# Editing an antibody Fv against a helix-turn-helix protein

The target is a helix-turn-helix protein from Microbacteriaceae, and the sequence used may be just one domain of it. The site considered here spans parts of two helices, the short loop joining them, and a loop near the C-terminus.

Target sequence: MRSSPIRDAATLGLVLRHARIQRGLTQTDLAEILDVHQSYIAGMEAGKSVKAVERLLEMARETGVTIIAEVDDDPVSGPRGNR

Starting Fv: VH: QVQLVQSGAEVKKPGASVKVSCKASGYSFNIPLRNWVRQAPGQGLEWIGWIAEIKGKVKYNEKFKGRVTMTRDTSISTAYMELSRLRSDDTAVYYCATRGQYDGSMHHYWGQGTLVTVSS VL: DIQMTQSPSSLSASVGDRVTITCKASQNVGNELAWFQQKPGKAPKALIYSGSSLVSGVPSRFSGSGSGTDFTLTISSLQPEDFATYYCQQLESATNTFGQGTKLEIK

Folding the sequences together gives this model.
């Protein structure tokens, strides 16, 4: 597990990019899964988020709320076989 | 380590269907796509499609649209590829594959392959 | 669909040679290109991802370069175990496509 404090849209974008790459997804793969254009994925990863997300992150900063992203970065972390 | 174990070889007549399974062991719940690729005797690799493990969304190579169906059962970490209306040029080894990162490095996992022979 | 064209279709080389294999995409694929090695009777093995990043455990004599439409796999000093067929695969479009393969024979 990797944890990242999310203070702004740029950091959120970077975390999402790393998580996507970690799972072996291209931007096109993810866009297809989510039924969006690839440019939407690229924009979000570059820190171009909607105003609601930006305001939420700003509110968290001003009130001392820490938003933490936890990314499962170990796809082979369990014992052999199904649990 | 992650292993992809496929079902055994099959012999089919033209017009029949085949369903190949691909079970992931180790830990595969974080790997979002299962790809299917085939290789006819003496030929190159041909991508058939993928299924997204979490949502079940599929994407097929247009060549196979209408004849291929991909499904999965997440409770047993198994993906399936069914090819219908088989013809002799569908004779190939069928592979499942996936990719993902661990310990900072990208890894690719391939099943052992399933030979499907279509003959009269 | 994005077509991938490999060159050459086959080649022969000696142990110790520097070998290059090229892959040309019909459309810009950015850096979303992988290289695979396949030996007879075996599943393909990944060598390079994202155009130039080496897969863990792959010998450093393998390297990838290029972006956009033109990509190169290089083996800097060919070893006997490198006899195989090599494939590129583009991952930029939703319909991933492979090159037709390059058979490398060692003299």
């Amino acid at each position: 597990m990797r944890s990242s404090p999310i203070r702004d849209a740029a950091t959120l974008g970077l975390v999402l990019r790393h998580a996507r790459i970690q799972r072996g997804l291209t931007q096109t793969d993810l866009a297809e899964i989510l039924d969006v254009h690839q440019s939407y994925i690229a924009g979000m990863e570059a820190g171009k988020s909607v105003k609601a997300v930006e305001r939420l992150l700003e509110m968290a900063r001003e009130t001392g709320v820490t938003i933490i992203a936890e990314v499962d970065d170990d796809p082979v972390s369990g014992p052999r076989g199904n649990r | 380590q992650v292993q992809l174990v496929q079902s055994g070889a099959e012999v089919k007549k033209p017009g029949a269907s085949v369903k190949v399974s691909c079970k992931a062991s180790g830990y595969s719940f974080n790997i979002p796509l299962r790809n299917w690729v085939r290789q006819a005797p003496g030929q190159g690799l041909e991508w058939i499609g993928w299924i997204a493990e979490i949502k079940g969304k599929v994407k097929y190579n247009e060549k196979f649209k209408g004849r291929v169906t991909m499904t999965r059962d997440t409770s047993i970490s198994t993906a399936y590829m069914e090819l219908s209306r088989l013809r002799s040029d569908d004779t190939a080894v069928y592979y499942c594959a996936t990719r993902g990162q661990y310990d900072g490095s990208m890894h690719h996992y391939w099943g052992q392959g399933t030979l499907v022979t279509v003959s009269s | 669909d994005i077509q991938m064209t490999q060159s050459p279709s086959s080649l022969s080389a000696s142990v110790g040679d520097r070998v290059t294999i090229t892959c040309k995409a019909s459309q810009n694929v950015g850096n979303e290109l992988a290289w695979f090695q396949q030996k007879p009777g075996k599943a393909p093995k990944a060598l390079i991802y994202s155009g130039s990043s080496l897969v863990s455990g792959v010998p450093s004599r393998f390297s990838g370069s290029g972006s956009g439409t033109d990509f190169t796999l290089t083996i800097s000093s060919l070893q006997p175990e490198d006899f195989a067929t090599y494939y590129c695969q583009q991952l930029e479009s939703a319909t991933n496509t492979f090159g037709q393969g390059t058979k490398l024979e060692i003299k």

All structures and changes in binding described here come from computation, and none from measurement. Binder residues carry H: for the heavy chain or L: for the light chain, numbered sequentially along each chain, and residues without a prefix belong to the target. Each step edits the best design so far, called the reference, and is compared with it. The first reference is the starting Fv, which has no reliably predicted placement on the target.

## Step 1: tyrosine in place of H:Lys57

This CDR-H2 edit ranks worse and is dropped. It trades a flexible, positively charged side chain for an aromatic ring. Neither version docks convincingly, so no contacts are available to explain the decline.

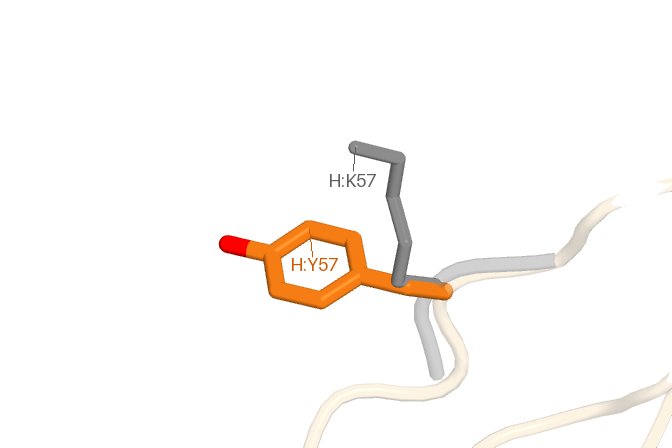
Tyrosine in place of H:Lys57, with the old side chain gray and the new one orange; target residues would be blue, but none is close enough to draw. Each close-up shows one of several predicted models, with close polar atoms joined by dashes; the text counts only contacts that most of the models share.

## Step 2: phenylalanine in place of H:Ser28, serine in place of H:Arg99, leucine in place of H:Tyr102

Together these rank worse, and the starting Fv remains the reference. CDR-H1 gains a bulky ring while CDR-H3 loses a charge and a ring. The binding mode stays uncertain, and no single edit can be blamed.

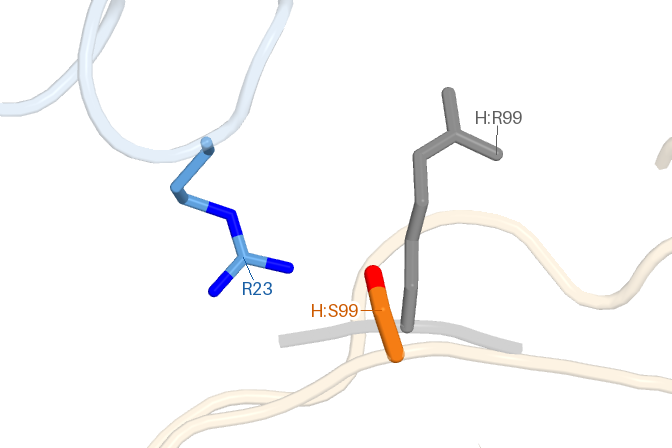
Serine in place of H:Arg99, with the old binder overlaid on the new pose and target Arg23 drawn.

## Step 3: alanine in place of L:Ser93

Removing this CDR-L3 hydroxyl ranks worse, so serine stays. With no dependable pose before or after, the cause is unclear.

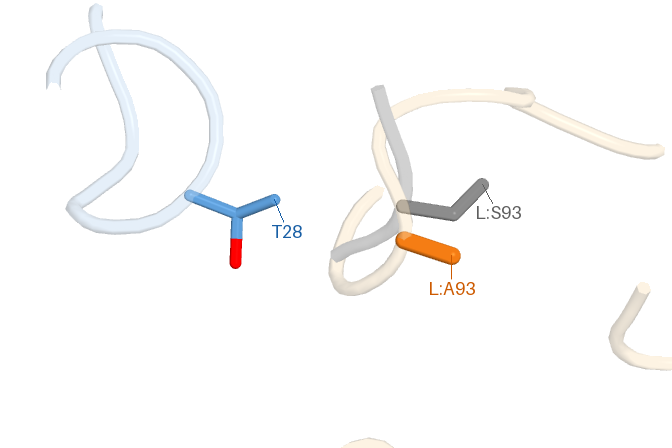
Alanine in place of L:Ser93, shown with target Thr28.

## Step 4: alanine in place of H:Arg99

The alanine variant ranks worse and is set aside. This edit isolates the loss of the long, charged CDR-H3 side chain. It suggests that arginine is useful here, although neither model is settled enough to show how.

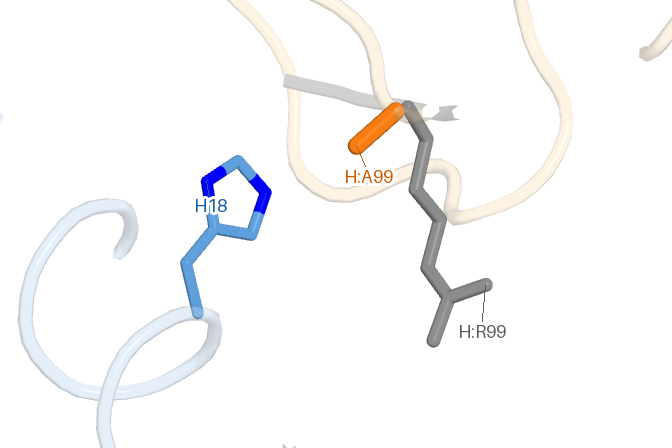
Alanine in place of H:Arg99, with the old binder overlaid on the new pose and target His18 drawn.

## Step 5: phenylalanine in place of H:Tyr27, valine in place of H:Gly100, tyrosine in place of H:Gln101

This combination ranks better and becomes the reference. The Fv now has a credible pose. In CDR-H3, H:Val100 packs against Pro75, while H:Tyr101 rests on Ile21 and Gln22 and forms a backbone-to-backbone hydrogen bond with Gln22. In CDR-H1, H:Phe27 only grazes Pro75.

Valine offers the proline ring a nonpolar surface that glycine lacks, and tyrosine offers a broad face to the end of the helix. These additions plausibly tie the two parts of the site together, but the credit belongs to the three edits as a set.

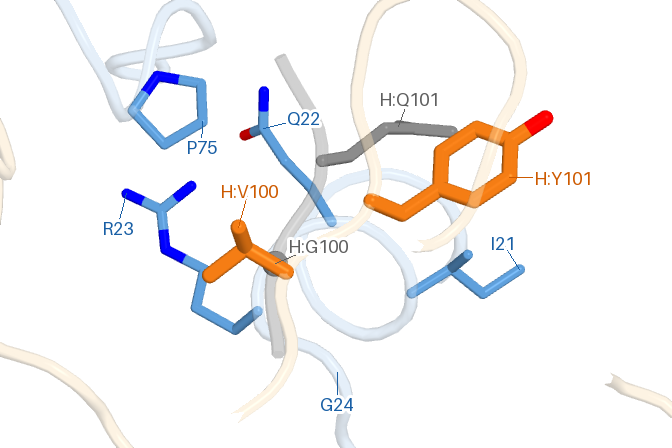
Tyrosine in place of H:Gln101 and valine in place of H:Gly100, with target Ile21, Gln22, Arg23, Gly24 and Pro75.

## Step 6: alanine in place of H:Ser28, methionine in place of H:Arg99, phenylalanine in place of H:Tyr102

The variant ranks far worse and is discarded. In the reference, H:Ser28 hydrogen-bonds to the backbone of Asp74 and Pro75. H:Arg99 bonds to the Gly24 backbone and forms a salt bridge with Asp29, and H:Tyr102 lies against Pro75 and Val76. After the edits, the pose is no longer reliable. Each edit removes a polar group, so lost side-chain bonds at positions 28 and 99 are a possible cause.

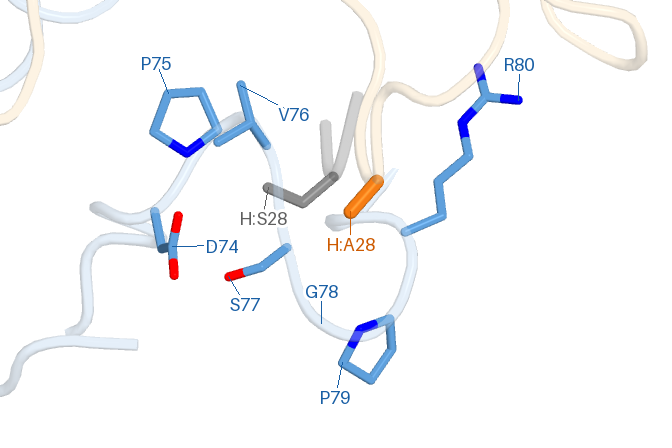
Alanine in place of H:Ser28, overlaid on the earlier pose beside target Asp74, Pro75, Val76 and Ser77.

## Step 7: leucine in place of H:Phe27, tyrosine in place of H:Ser28, tyrosine in place of H:Arg99

These edits rank far worse, leaving the reference unchanged. H:Phe27 has only a marginal contact with Pro75 to lose, whereas H:Ser28 and H:Arg99 both bond to target backbone. Rigid rings may be unable to reproduce those bonds, but the variant has no trustworthy placement to confirm this.

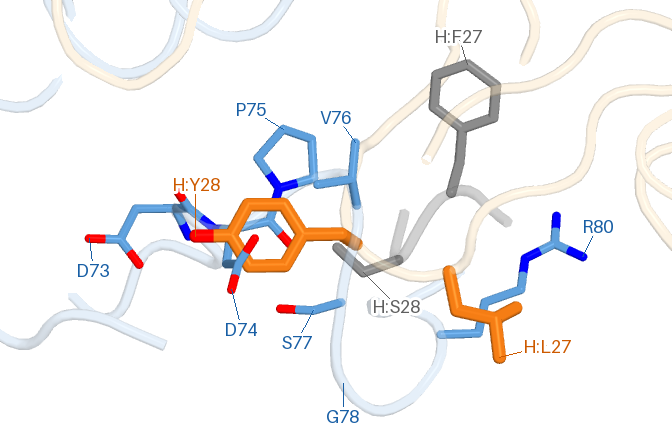
Tyrosine in place of H:Ser28 and leucine in place of H:Phe27, overlaid on the earlier pose near target Asp74, Pro75 and Val76.

## Step 8: glutamine in place of H:Ser28, valine in place of H:Leu33, glutamine in place of H:Tyr102

Far worse is how this set ranks, and it is not kept. It alters the serine that bonds to Asp74 and Pro75, shortens the leucine that packs against Leu25 and Asp29, and removes the ring covering Pro75 and Val76. Docking becomes uncertain, perhaps because both parts of the site lose support together.

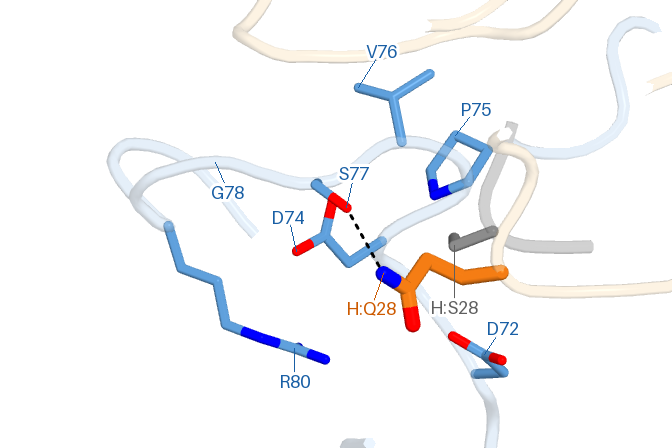
Glutamine in place of H:Ser28, with target Asp72, Asp74, Pro75 and Val76.

## Step 9: serine in place of H:Phe29

The serine variant ranks about the same, so the reference stands. Phenylalanine packs against Arg23 and Pro75, while serine hydrogen-bonds to Arg23. The H:Asn30 backbone also gains a bond to Arg23, and H:Lys55 loses its packing with Ile33. The new polar contacts appear to offset the lost packing.

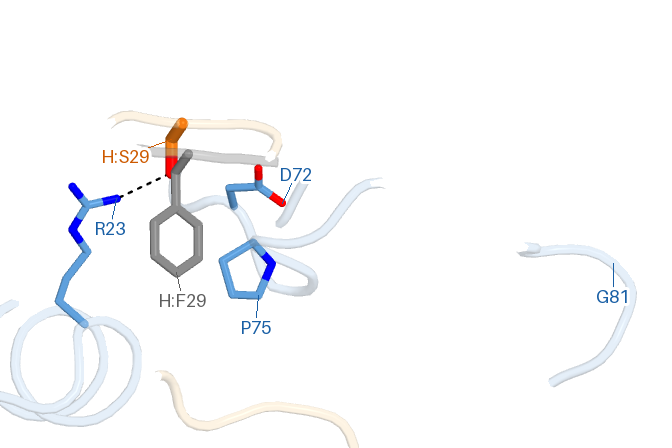
Serine in place of H:Phe29, with target Arg23, Asp72 and Pro75.

## Step 10: leucine in place of H:Ser28, tyrosine in place of H:Phe29, glutamine in place of H:Asn30

This CDR-H1 trio ranks level with the reference and is not adopted. H:Leu28 gives up serine's side-chain hydrogen bonds, but keeps the backbone-to-backbone bond with Pro75 and packs along Pro75, Val76 and Ser77. H:Tyr29 retains the contacts with Arg23 and Pro75 and adds Asp72. Position 30 makes no lasting contact in either form. The serine hydroxyl is therefore dispensable in this setting, possibly because added packing compensates.

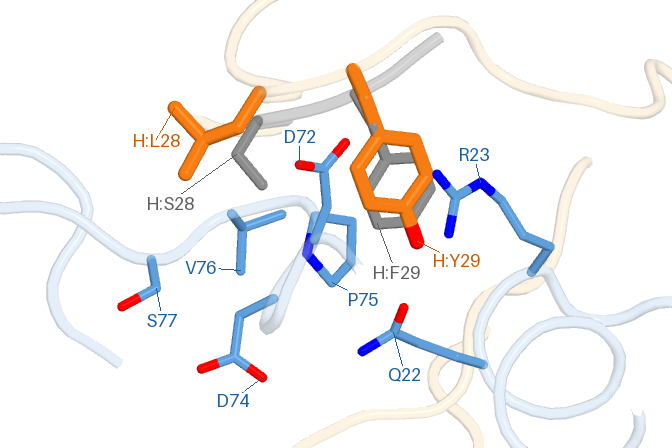
Leucine in place of H:Ser28 and tyrosine in place of H:Phe29, with target Arg23, Asp72, Pro75, Val76 and Ser77.

## Step 11: valine in place of H:Leu33

On its own, valine ranks worse and is rejected. Leucine reaches from CDR-H1 to Leu25 and Asp29, and with valine the pose loses its certainty. Both are hydrophobic, so the difference probably lies in reach and shape: valine is shorter and branches next to the backbone.

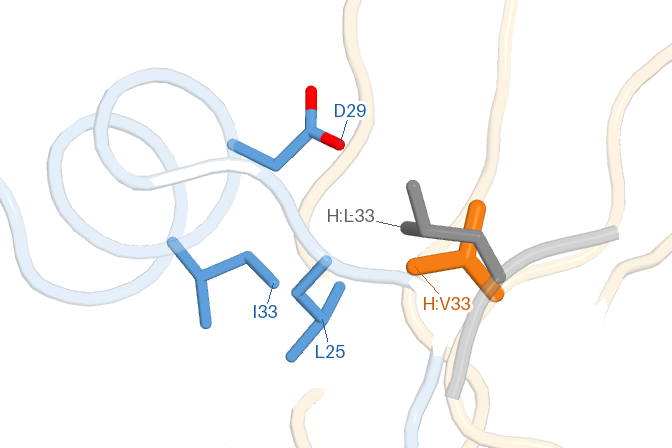
Valine in place of H:Leu33, with target Leu25, Asp29 and Ile33.

## Step 12: valine in place of H:Phe29, phenylalanine in place of H:Tyr109, histidine in place of L:Leu91

The ranking is essentially unchanged, and so is the reference. H:Val29 loses the ring's packing with Arg23 and Pro75, and H:Phe109 loses a faint contact with Val76. L:His91 brushes Thr26, as leucine does. These side-chain contacts seem to contribute little, unless their effects cancel.

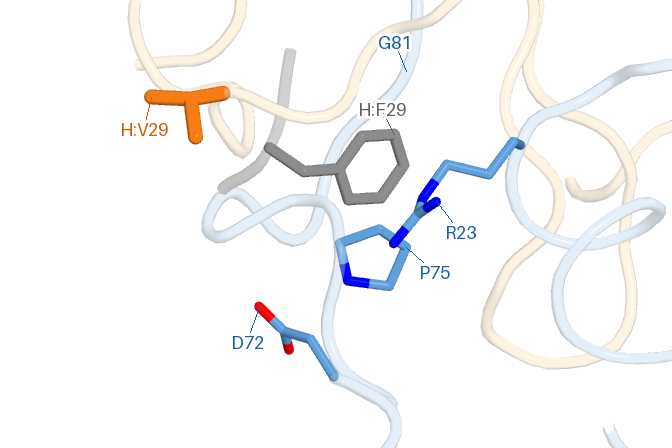
Valine in place of H:Phe29, with target Arg23, Asp72 and Pro75.

## Step 13: phenylalanine in place of H:Asn30

Phenylalanine ranks no better and no worse, and asparagine stays. The asparagine has no persistent target contact, and the ring only skims Arg23. Elsewhere, H:Lys55 loses a hydrogen bond to the Ile33 backbone. Extra bulk seems to find little to pack against here.

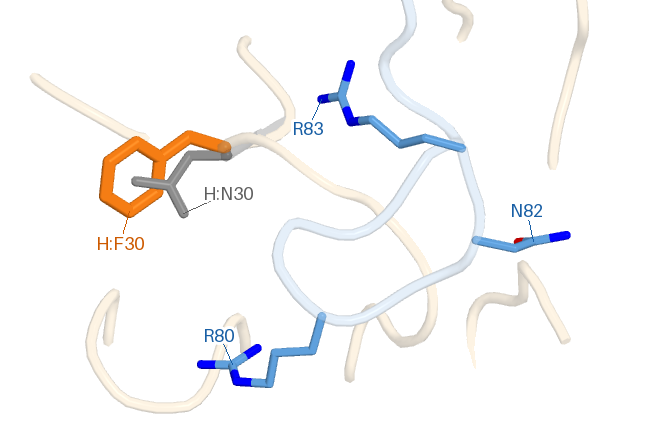
Phenylalanine in place of H:Asn30, with target Arg80, Asn82 and Arg83.

## Step 14: histidine in place of L:Asn96

With this single CDR-L3 edit, the design ranks far better and becomes the reference. Asparagine makes no stable contact with the target, whereas histidine hydrogen-bonds to Asp29. Its ring extends a little farther and probably places a donor within reach of the carboxylate.

H:Arg99 loses its salt bridge with Asp29 but keeps its hold on Gly24. The large predicted gain suggests that Asp29 is well served by a suitably placed hydrogen bond, even without that charge pair.

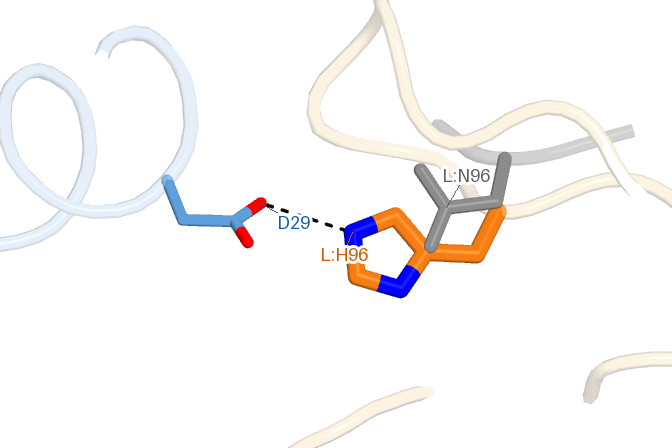
Histidine in place of L:Asn96, with target Asp29.

## Step 15: glutamate in place of H:Leu33

Glutamate ranks far worse and is dropped. Leucine's packing against Leu25 and Asp29 gives way to an unresolved binding mode. A carboxylate here would sit beside both a hydrophobic side chain and another acid, so the cost of burying a charge and repulsion from Asp29 are likely causes.

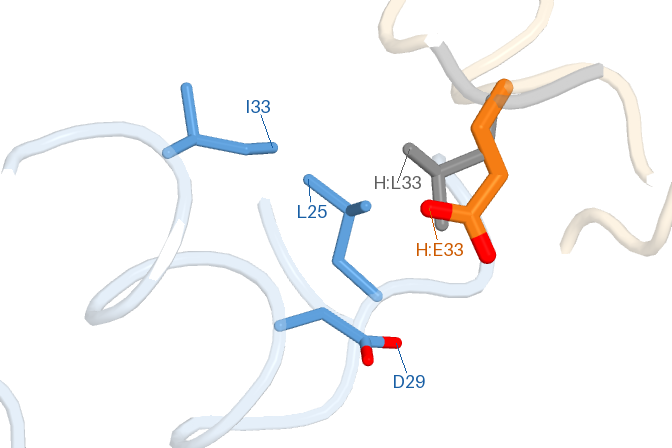
Glutamate in place of H:Leu33, overlaid on the earlier pose with target Leu25, Asp29 and Ile33.

## Step 16: glycine in place of H:Leu33, asparagine in place of H:Arg99, tyrosine in place of L:Ser93

The three edits rank far worse, and the reference holds. Glycine removes the side chain that meets Leu25 and Asp29, and asparagine may be too short to reach Gly24 as arginine does. Tyrosine adds bulk where serine lightly touches Thr28 and Asp29. No convincing pose remains. The other results at position 33 make glycine a suspect, but its share is not isolated.

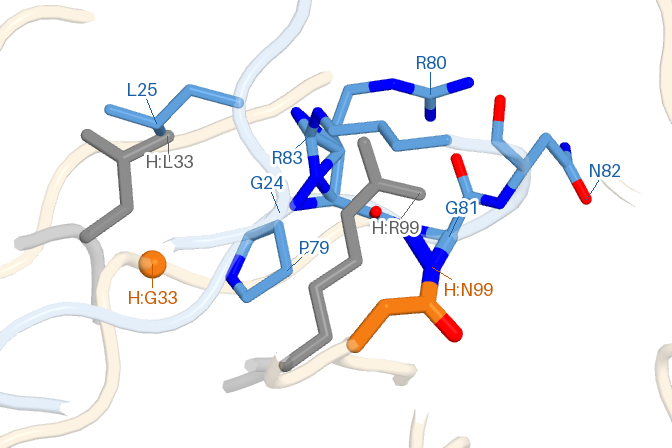
Asparagine in place of H:Arg99 and glycine in place of H:Leu33, with target Gly24, Leu25 and Arg83.

## Step 17: serine in place of H:Phe29, glycine in place of H:Pro32, aspartate in place of L:Ser93

This set ranks better and is carried forward as the reference. At position 29, packing against Arg23, Asp72 and Pro75 fades to light contact, as does packing against Arg23 and Leu25 at position 32. L:Asp93 still grazes Thr28 but no longer Asp29.

The gains lie at neighboring residues. H:Phe27 packs against Val76, the H:Asn30 backbone bonds to Arg23, and the L:Ala94 backbone bonds to Thr28, while H:Lys55 loses its bond to the Ile33 backbone. Smaller, more flexible CDR-H1 residues may let the loops settle more favorably. Serine at position 29 alone was neutral on an earlier reference, and no edit can be credited individually.

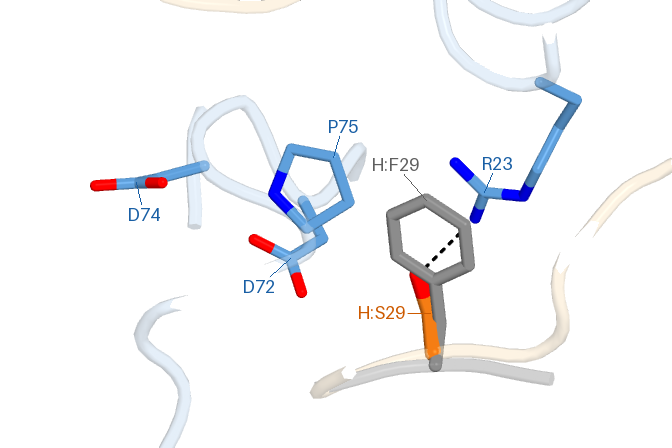
Serine in place of H:Phe29, with target Arg23, Asp72, Asp74 and Pro75.

## Step 18: phenylalanine in place of H:Tyr102

The two rings rank about equally, so tyrosine is retained. Phenylalanine preserves the packing against Pro75 and Val76 and adds Arg83. Hydrogen bonds appear from H:Gly26, H:Ser28 and H:Lys55 to the backbones of Ser77, Val76 and Ile33, respectively, without improving the rank. The hydroxyl seems unnecessary, which points toward the other two edits as the trouble in step 6.

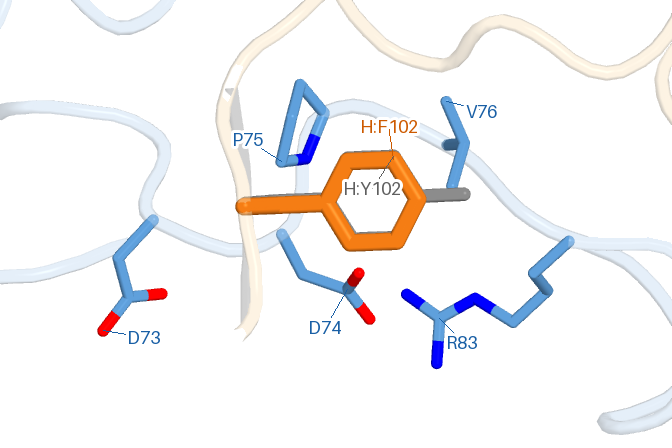
Phenylalanine in place of H:Tyr102, with target Pro75, Val76 and Arg83.

## The resulting design

The best design overall comes from step 17. It ranks far better than the starting Fv and has a confidently predicted interface. It carries H:Phe27, H:Val100 and H:Tyr101 from step 5, L:His96 from step 14, and H:Ser29, H:Gly32 and L:Asp93 from step 17.

Final Fv: VH: QVQLVQSGAEVKKPGASVKVSCKASGFSSNIGLRNWVRQAPGQGLEWIGWIAEIKGKVKYNEKFKGRVTMTRDTSISTAYMELSRLRSDDTAVYYCATRVYYDGSMHHYWGQGTLVTVSS VL: DIQMTQSPSSLSASVGDRVTITCKASQNVGNELAWFQQKPGKAPKALIYSGSSLVSGVPSRFSGSGSGTDFTLTISSLQPEDFATYYCQQLEDATHTFGQGTKLEIK

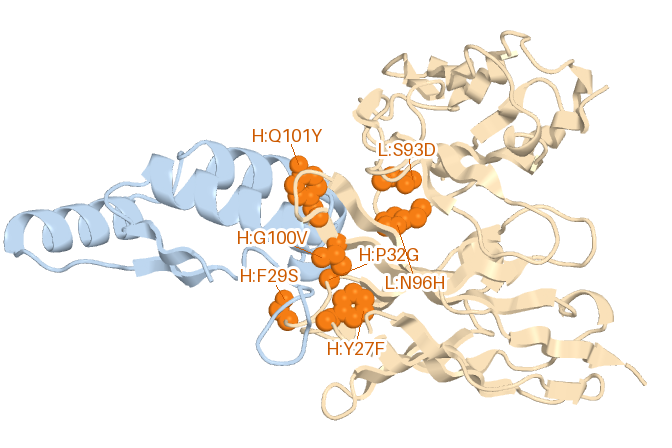
The whole final complex, with the target pale blue, the binder pale orange and the side chains that differ from the start as orange spheres.

## What this target wants from a binder

Around Leu25 and Asp29, the predictions favor leucine at H:33 for nonpolar packing and histidine at L:96 as a hydrogen-bond partner for the acid. These have the clearest support from single edits. They also favor keeping the long donor H:Arg99, which reaches the Gly24 backbone; every variant lacking it ranks worse, though most carry other edits.

At Pro75 and Val76, the models favor nonpolar cover from H:Phe27, H:Val100 and an aromatic ring at H:102, while H:Tyr101 covers Ile21 and Gln22. H:Ser28 bonds to Asp72 and the loop backbone, although leucine is tolerated there in one combination. Small residues at H:29 and H:32 are favored together with L:Asp93.

The rest of the modelled interface is less tested. H:Trp50, H:Ala52, H:Lys55 and H:Lys57 pack around Ile33, H:Lys59 pairs with Glu32, and the CDR-L3 backbone bonds to Thr28. H:Asp103 pairs with Arg83 but sits near the like charge of Asp74.

The predictions argue against a shorter or acidic side chain at H:33 and against changing H:Ser28 and H:Arg99 together. They show no benefit from extra bulk at H:30, and added contacts alone do not reliably improve predicted binding.